# Designing a nanobody against a Wolbachia ankyrin repeat protein

Target, an ankyrin repeat domain-containing protein from Wolbachia: MTLDDFLKMLEEINDTSGLSKNNIVERIKIKLERIDLRRWEDSGFNINHIFTTHSDLDPVETTLLHFTAKSGYENIVITLIEYGAYVDAWDSDGCTPLHFAA

Starting nanobody, numbered sequentially rather than by an antibody scheme: QVQLAESGGGLVQPGGSLRLSCSASGGIDNIELVGWYRQAPGKQRELVASIILKPIVSTNYADSVKGRFTISRDNVEKRVYLEMNNLKPEDTAVYYCNAYYSRAFYWGQGTQVTVSS

In silico complex, binder last:
């Protein structure tokens, strides 16, 4: 999945009404491409799973929380925290992966 | 960027009360989400309480603290508080303020809370 397609998928989910910790995993599953869905399934649908995306420069690999936080998808960020997504305790610079445009 | 500062920690007897405060330099007016986390020795850091500040204020609590802890915002001082009442030995931990602001998470350095006779 390209980075742009992955972020568009997340934006659609962020903008959908009724997002909650009870439905966020299923809403992501139905929009993932088969390869990404299988990889996530192999982790047990771990909410802290590292997704791999591709850009023109370098692969971007990080968690749903970091992808959505850097993109400003606030509804997903809040929902992931309520679900129990891990917030990195040692990230003191406040930045997520360098592959996002600030 | 944003620098967070916690205060209000200390040593207290069981049943006592403390009020933790979190302040932010540089961008406090635009903070969207503040959370209080705690980490006891040998345990994972856990969410204690959170407050959504925009667009509408909303609060959330861990089951272990419901009814005893209150998270709030002071709009004048631009601080987020955690009022902790009826404290128990199991509440002993380092408490951290976390803020979601400008697409990033920021952590404070932590404040120690010790509940012991």
């Amino acid at each position: 999945m390209t980075l742009d397609d992955f972020l568009k998928m997340l934006e659609e989910i962020n903008d959908t009404s009724g997002l909650s910790k009870n439905n966020i995993v299923e809403r992501i599953k139905i929009k993932l491409e088969r390869i990404d869905l299988r990889r996530w399934e192999d982790s047990g649908f771990n909410i802290n799973h590292i997704f791999t995306t591709h850009s023109d420069l370098d692969p971007v690999e990080t968690t749903l929380l970091h992808f959505t936080a850097k993109s400003g998808y606030e509804n997903i960020v809040i929902t992931l925290i309520e679900y129990g997504a891990y917030v990195d305790a040692w990230d003191s610079d406040g930045c997520t992966p360098l592959h996002f445009a600030a | 960027q944003v620098q967070l500062a916690e205060s209000g920690g200390g040593l207290v007897q069981p049943g006592g009360s403390l009020r933790l405060s979190c302040s932010a330099s540089g961008g406090i007016d635009n903070i969207e989400l503040v959370g209080w986390y705690r980490q006891a020795p040998g345990k994972q850091r856990e969410l204690v309480a959170s407050i959504i500040l925009k667009p509408i204020v909303s609060t959330n609590y861990a089951d272990s603290v419901k009814g005893r802890f209150t998270i709030s915002r002071d709009n004048v001082e631009k601080r987020v508080y955690l009022e902790m009442n009826n404290l128990k030995p199991e509440d002993t931990a380092v408490y951290y303020c976390n803020a979601y602001y400008s697409r990033a998470f920021y952590w404070g350095q932590g404040t120690q809370v010790t509940v012991s006779s």

Every structure here is predicted, and every statement about binding is inferred from those predictions rather than measured.

## 1. L33I

The first mutant is made from the starting nanobody, which serves as the template until a mutant improves on it. L33, in the binder's CDR1, grazes the target's helical residues I78 and I81. With L33I, predicted binding is level with the template.

Isoleucine sits more closely against both residues, but exchanging one aliphatic side chain for its isomer apparently adds little. L33 stays.

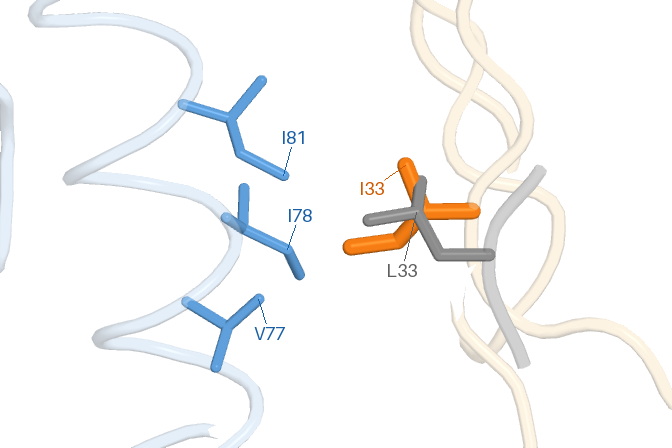
L33I beside target V77, I78 and I81, with the old side chain in gray, the new one in orange and target residues in blue. Throughout, dashed lines are the polar contacts of just the one model drawn; the discussion ignores those that don't recur across predictions.

## 2. Y101E

Binder Y101 lies in CDR3 and makes no lasting contact with the target. The computed verdict on Y101E is that it is inconsequential.

Glutamate finds no partner either, which probably explains why an aromatic ring can give way to a negative charge here. The template is unchanged.

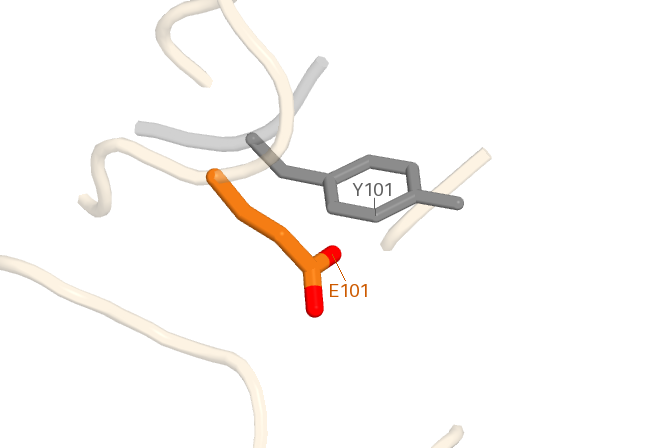
Y101E, with no target residue near enough to be drawn.

## 3. N98Q + F105W

Both changes fall in the binder's CDR3. N98 brushes target V87, while F105 rests against a hydrophobic patch formed by target L65, A69, V77, I81 and V87. The complex bearing N98Q + F105W is predicted to be far looser than the template's.

The mutant has no reliable placement on the target. Tryptophan may be too large for the patch, although the longer glutamine could also contribute. Neither change is kept.

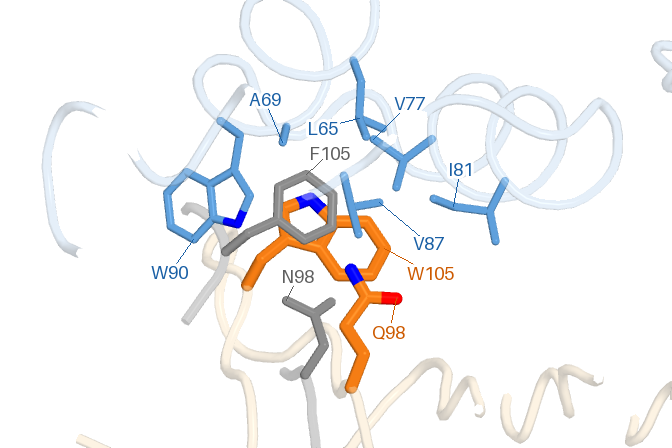
N98Q + F105W with target L65, A69, V77, I81, V87 and W90.

## 4. F105S

This mutant alters only binder F105, the ring that covers the target's hydrophobic patch. The F105S variant is predicted to bind much worse.

No dependable binding arrangement emerges. A small, polar serine probably leaves the patch uncovered, and as this is the only change, it shows how heavily the modelled interface relies on F105. Phenylalanine stays.

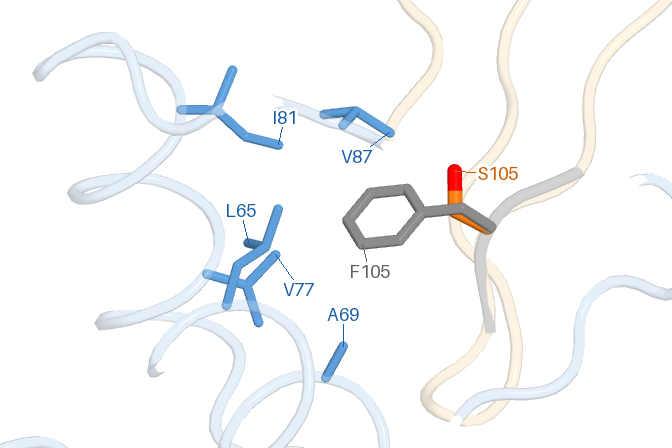
F105S laid onto the template's pose, with target L65, A69, V77, I81 and V87.

## 5. A104S

Binder A104, in CDR3, lightly touches G94 in a target loop. In the prediction, the A104S variant seems to bind about as strongly as the template.

Serine makes no persistent contact. There was little to lose, and its hydroxyl is probably too close to the backbone to reach a useful partner. The change is not adopted.

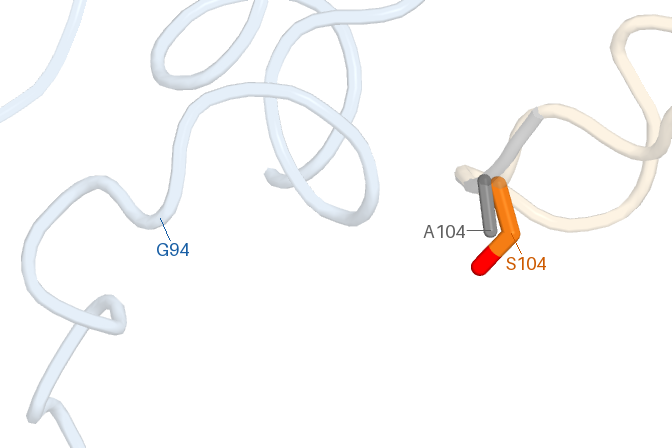
A104S near target G94.

## 6. Y100S + Y106T

In the binder's CDR3, Y100 hydrogen-bonds to the backbone of target A69 and lies against A69 and V77, whereas Y106 has no regular contact. Y100S + Y106T is predicted to make a far looser binder than the template.

The mutant cannot be positioned with confidence. Y100S is the likelier cause, since serine offers a hydroxyl without tyrosine's reach or nonpolar surface, but Y106 might support the loop's shape. Both tyrosines remain.

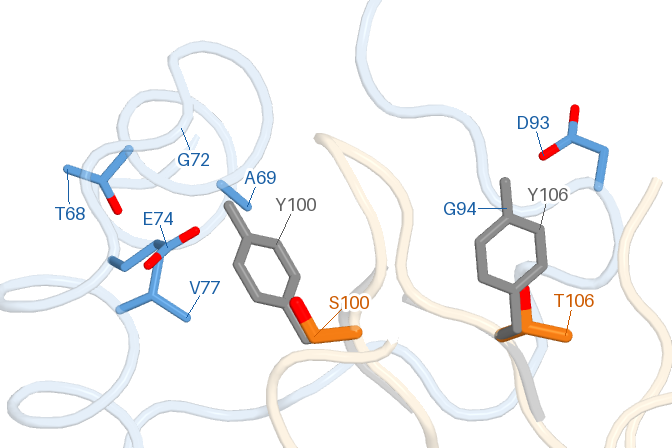
Y100S + Y106T laid onto the template's pose, with target residues including A69, V77, D93 and G94.

## 7. Y101R + R103K

Binder Y101 stands clear of the target, while R103, also in CDR3, lies along target K70, S71 and G72 at the end of a helix. With Y101R + R103K, predicted binding is essentially flat.

R101 remains unengaged, K103 keeps the same three contacts, and binder F105 adds one with target W90. Lysine's long chain apparently substitutes for arginine's, but the template stands.

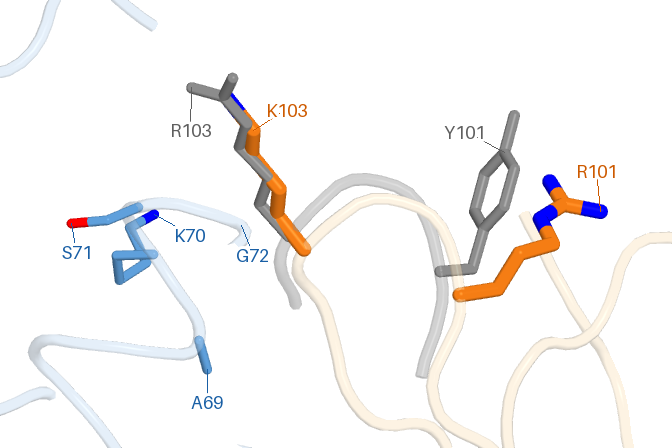
Y101R + R103K with target A69, K70, S71 and G72.

## 8. R103W

Here binder R103, which runs along target K70 to G72, is changed alone. Computation judges R103W strongly detrimental.

The binder no longer settles into a credible pose. Tryptophan's broad, rigid double ring may not fit where a flexible chain does. R103 is retained.

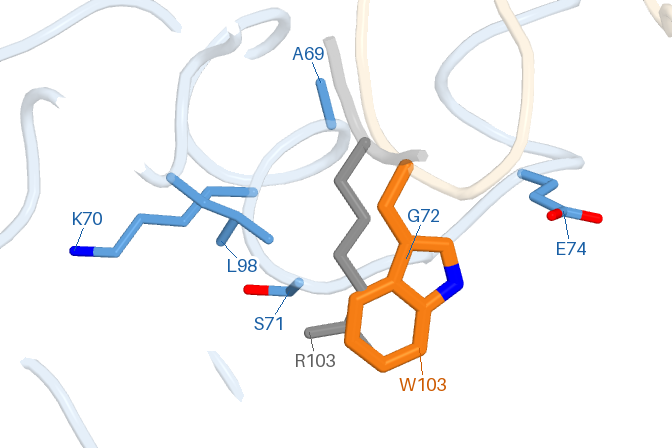
R103W with nearby target residues, including K70, S71 and G72.

## 9. L33V + F105Y

Binder L33 skims target I78 and I81, and binder F105 occupies the hydrophobic patch. With L33V + F105Y, the modelled complex is likely much looser than with the template.

Its geometry is too uncertain to assign contacts. Tyrosine adds only a hydroxyl, but burying one among nonpolar side chains can be costly. The shorter valine may share the blame, and both changes are discarded.

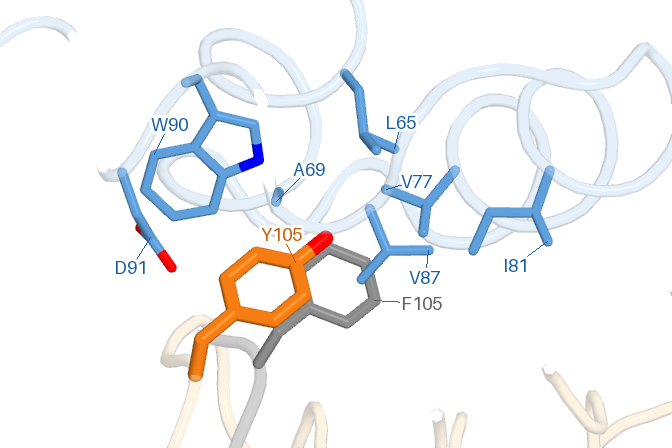
F105Y with surrounding target residues, including L65, A69, V77, I81 and V87.

## 10. Y100M + F105L

The binder's Y100 and F105 both touch target A69 and V77, with Y100 also bonding to the A69 backbone. The Y100M + F105L variant is expected to bind far worse.

Again there is no trustworthy pose. Both replacements are hydrophobic, so that property alone seems insufficient: methionine cannot donate tyrosine's hydrogen bond, and leucine lacks phenylalanine's flat face. Their separate effects are unknown, and neither is kept.

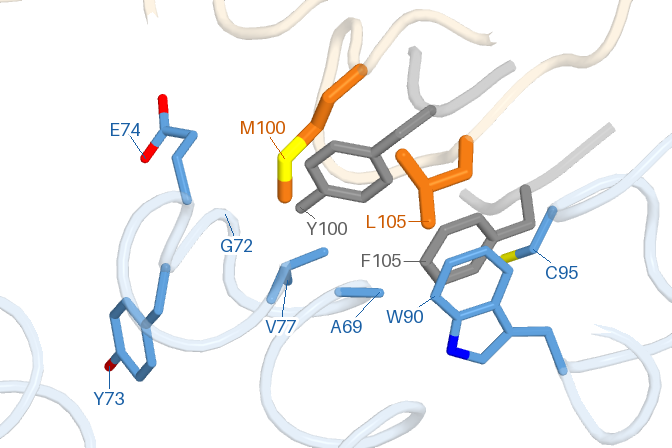
Y100M + F105L with target residues including A69, V77 and W90.

## 11. N98R + Y106L

Binder N98 has only a glancing contact with target V87, and binder Y106 has no consistent one. The N98R + Y106L variant seems, in the model, to bind far less strongly than the template.

No well-defined complex is found, and the sparse original contacts do not explain why. Arginine may crowd the interface, or either change may disturb CDR3. The template stays.

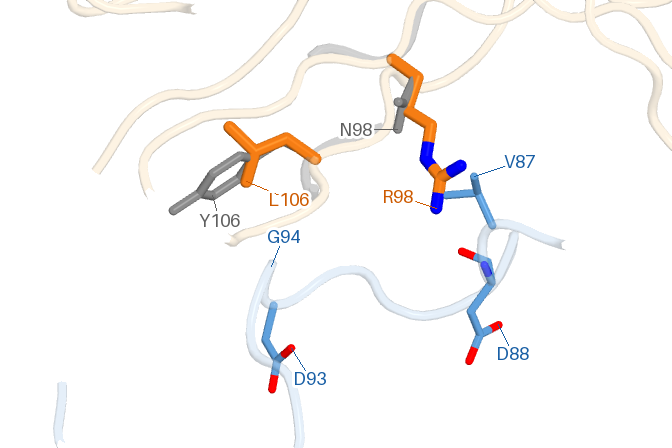
N98R + Y106L laid onto the template's pose, with target V87, D88, D93 and G94.

## 12. E32V + A104R

Binder E32, in CDR1, sits close to the like charge of target E74, while binder A104 just reaches target G94. E32V + A104R is predicted to make a much tighter binder.

V32 now nestles against target E74 and I78. R104 forms a salt bridge with target D93 and a hydrogen bond to the backbone of S92. Removing a repulsion and adding an attraction both suit this acidic surface, though their shares cannot be separated. This mutant becomes the template.

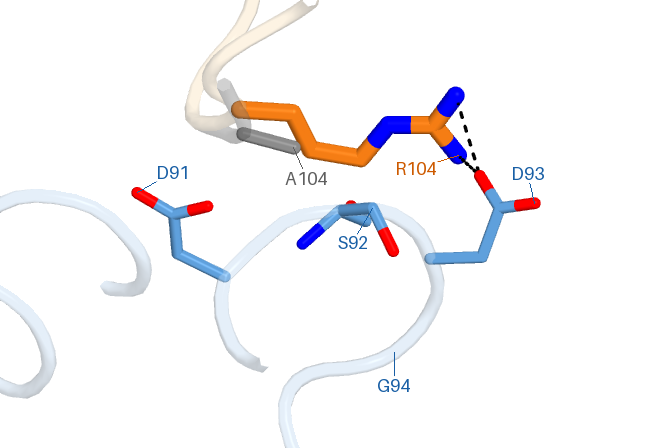
A104R beside target D91, S92, D93 and G94.

## 13. K54R + I56P

In the binder's CDR2, K54 marginally touches target E74 and I78, and I56 has no stable contact. With K54R + I56P, predicted binding rises above the template's.

R54 makes a salt bridge with target E74 and a hydrogen bond to N75, plausibly because its guanidinium group can serve two partners. P56 stays off the target but may stiffen the loop. Binder L33 closes on target I78, while the salt bridge from binder R104 to target D93 drops out. Both changes enter the template.

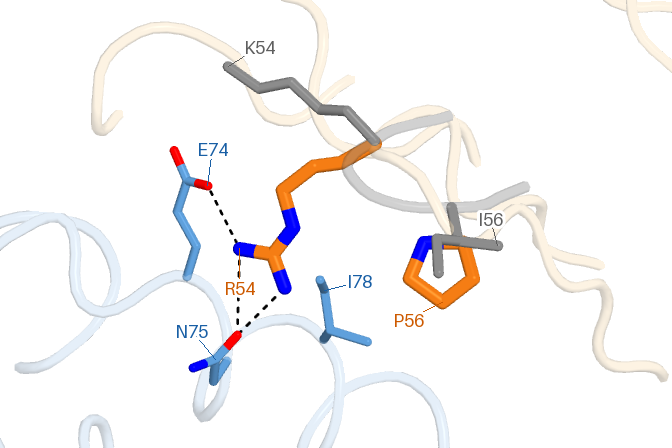
K54R + I56P with target E74, N75 and I78.

## 14. V32I + Y100H

Binder V32 rests on target E74 and I78, and binder Y100 contacts target A69 and V77 while bonding to the A69 backbone. The computed verdict on V32I + Y100H is severely detrimental.

H100 still touches A69 and V77, but hydrogen-bonds to target E74 instead. I32 keeps only the E74 contact, binder L33 leaves I78, and binder R54 loses its salt bridge. Histidine may compete for E74, or the larger isoleucine may displace its neighbors. Both changes are dropped.

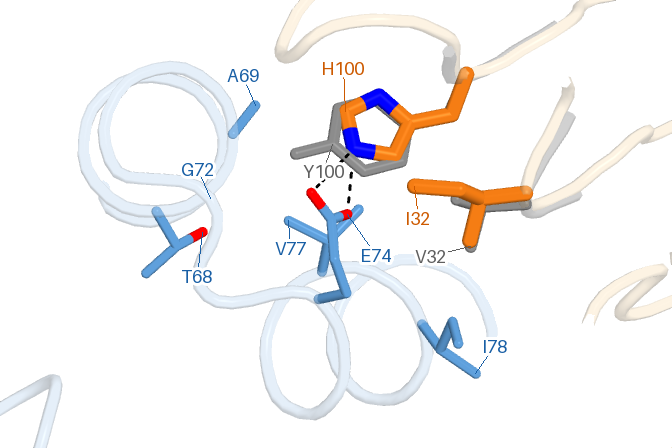
V32I + Y100H with target residues including A69, E74, V77 and I78.

## 15. I52T

Binder I52, in CDR2, leans on target I78. The complex bearing I52T is predicted to be tighter than the template's.

Threonine keeps that contact, and the gains appear in the binder's framework: Q44 meets target Y86, L47 lies against I81, and N60 hydrogen-bonds to K21. The smaller side chain may let this face of the nanobody settle closer. I52T is carried forward.

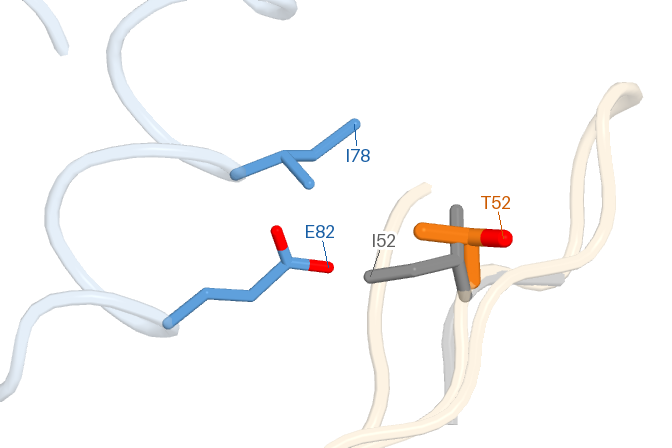
I52T with target I78 and E82.

## 16. R103Y

In the current template, binder R103 still lies along target K70, S71 and G72. The R103Y variant is predicted to bind about as well.

Tyrosine covers the same three residues, suggesting that surface contact matters more here than positive charge. Its single ring may fit where tryptophan's two did not, although that mutant had an earlier template. R103 stays.

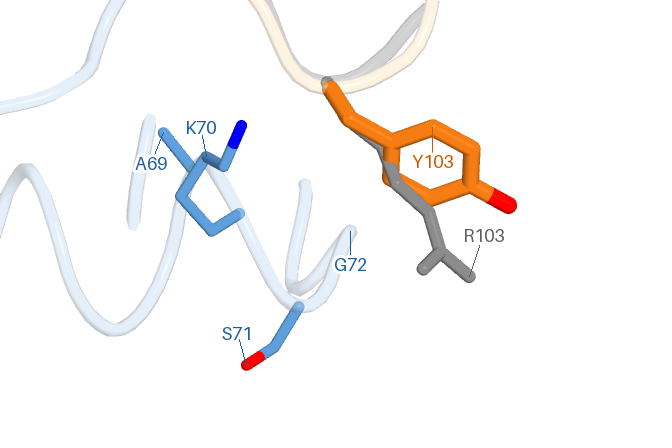
R103Y with target A69, K70, S71 and G72.

## 17. S58N + N98K

Binder S58, in CDR2, hydrogen-bonds to target E82, and binder N98 grazes target V87. Modelling suggests that the S58N + N98K variant binds far less strongly than the template.

N58 loses the hydrogen bond and only skims E82. K98 presses against V87, while binder F105 loses its contact with that residue, as though lysine has pushed it aside. Either loss could be responsible, and neither change is adopted.

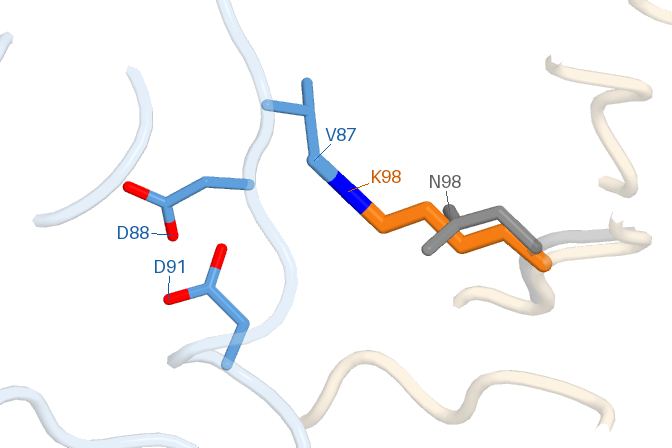
N98K with target V87, D88 and D91.

## 18. V32T + R54F

Binder V32 touches target E74 and I78, while binder R54 bonds to E74 and N75. V32T + R54F is expected to make a looser binder than the template.

T32 preserves both contacts and adds a hydrogen bond to E74. F54, however, does not engage the target, and binder Y100 loses a contact with E74. The new bond probably cannot repay the loss of arginine's polar interactions. The template is retained.

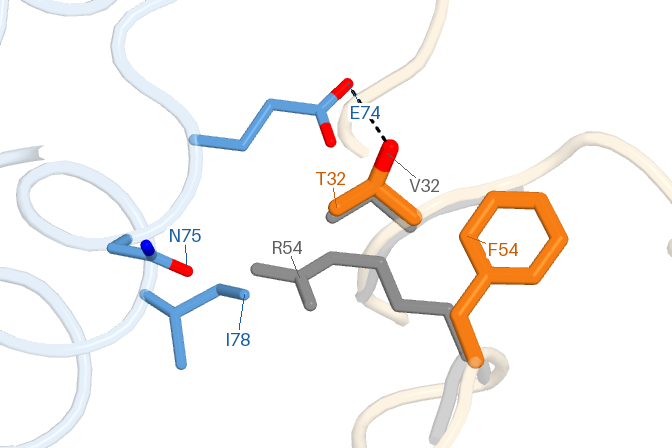
V32T + R54F with target E74, N75 and I78.

## 19. R54E + R103G

Binder R54 pairs with target E74 and N75, and binder R103 covers target K70 to G72. With R54E + R103G, predicted binding falls below the template's.

E54 puts a negative charge beside E74, turning attraction into likely repulsion. G103, with no side chain, only brushes target A69 and K70, and binder N60 loses its bond to target K21. Both changes plausibly contribute, and neither is kept.

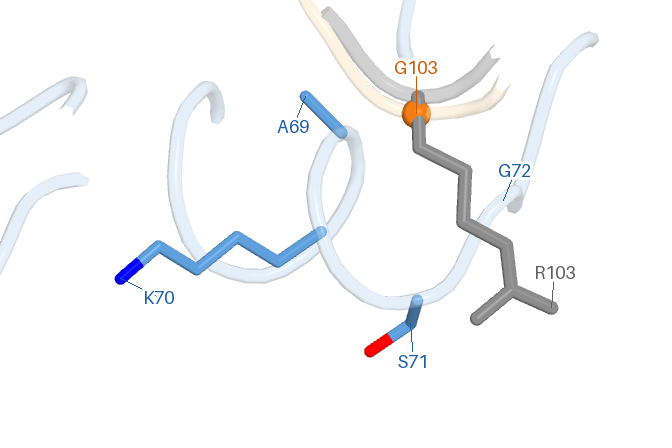
R103G with target A69, K70, S71 and G72.

## The final design

The best design is mutant 15, which carries E32V + I52T + K54R + I56P + A104R. It is predicted to bind far better than the starting nanobody, and its interface is modelled with confidence, including the salt bridge from binder R104 to target D93.

Final sequence: QVQLAESGGGLVQPGGSLRLSCSASGGIDNIVLVGWYRQAPGKQRELVASITLRPPVSTNYADSVKGRFTISRDNVEKRVYLEMNNLKPEDTAVYYCNAYYSRRFYWGQGTQVTVSS

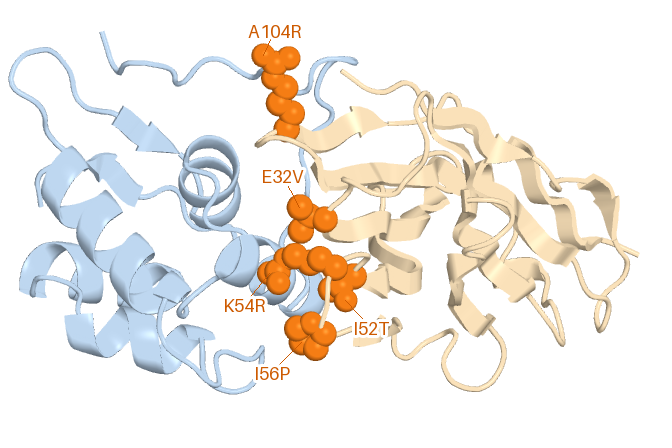
The final complex, with the target in pale blue, the binder in pale orange and side chains that differ from the start as orange spheres.

## What the target wants

The predictions favor an aromatic core in the binder: F105 on the target's hydrophobic patch of L65, A69, V77, I81 and V87, and Y100 reaching the backbone of A69. Every mutant altering either fares far worse, although only F105S isolates one position. Binder Y37, L47 and W107 extend the nonpolar contact across target I81, V87 and A89, but are never varied.

Around this core, the predictions favor complementing the target's acidic residues. Binder R54 pairs with target E74, R104 with D93, and S58 donates a hydrogen bond to E82. Compact, uncharged side chains, V32 and T52, suit the binder positions beside target I78. Binder position 103 accepts arginine, lysine or tyrosine, while position 101, out of contact, tolerates either charge.

The predictions argue against negative charges near target E74, tryptophan at binder position 103, and replacing either core ring. Longer side chains at binder position 98 and substitutions at 106 also call for caution, as all appear in mutants predicted to bind far worse, though always alongside a second change.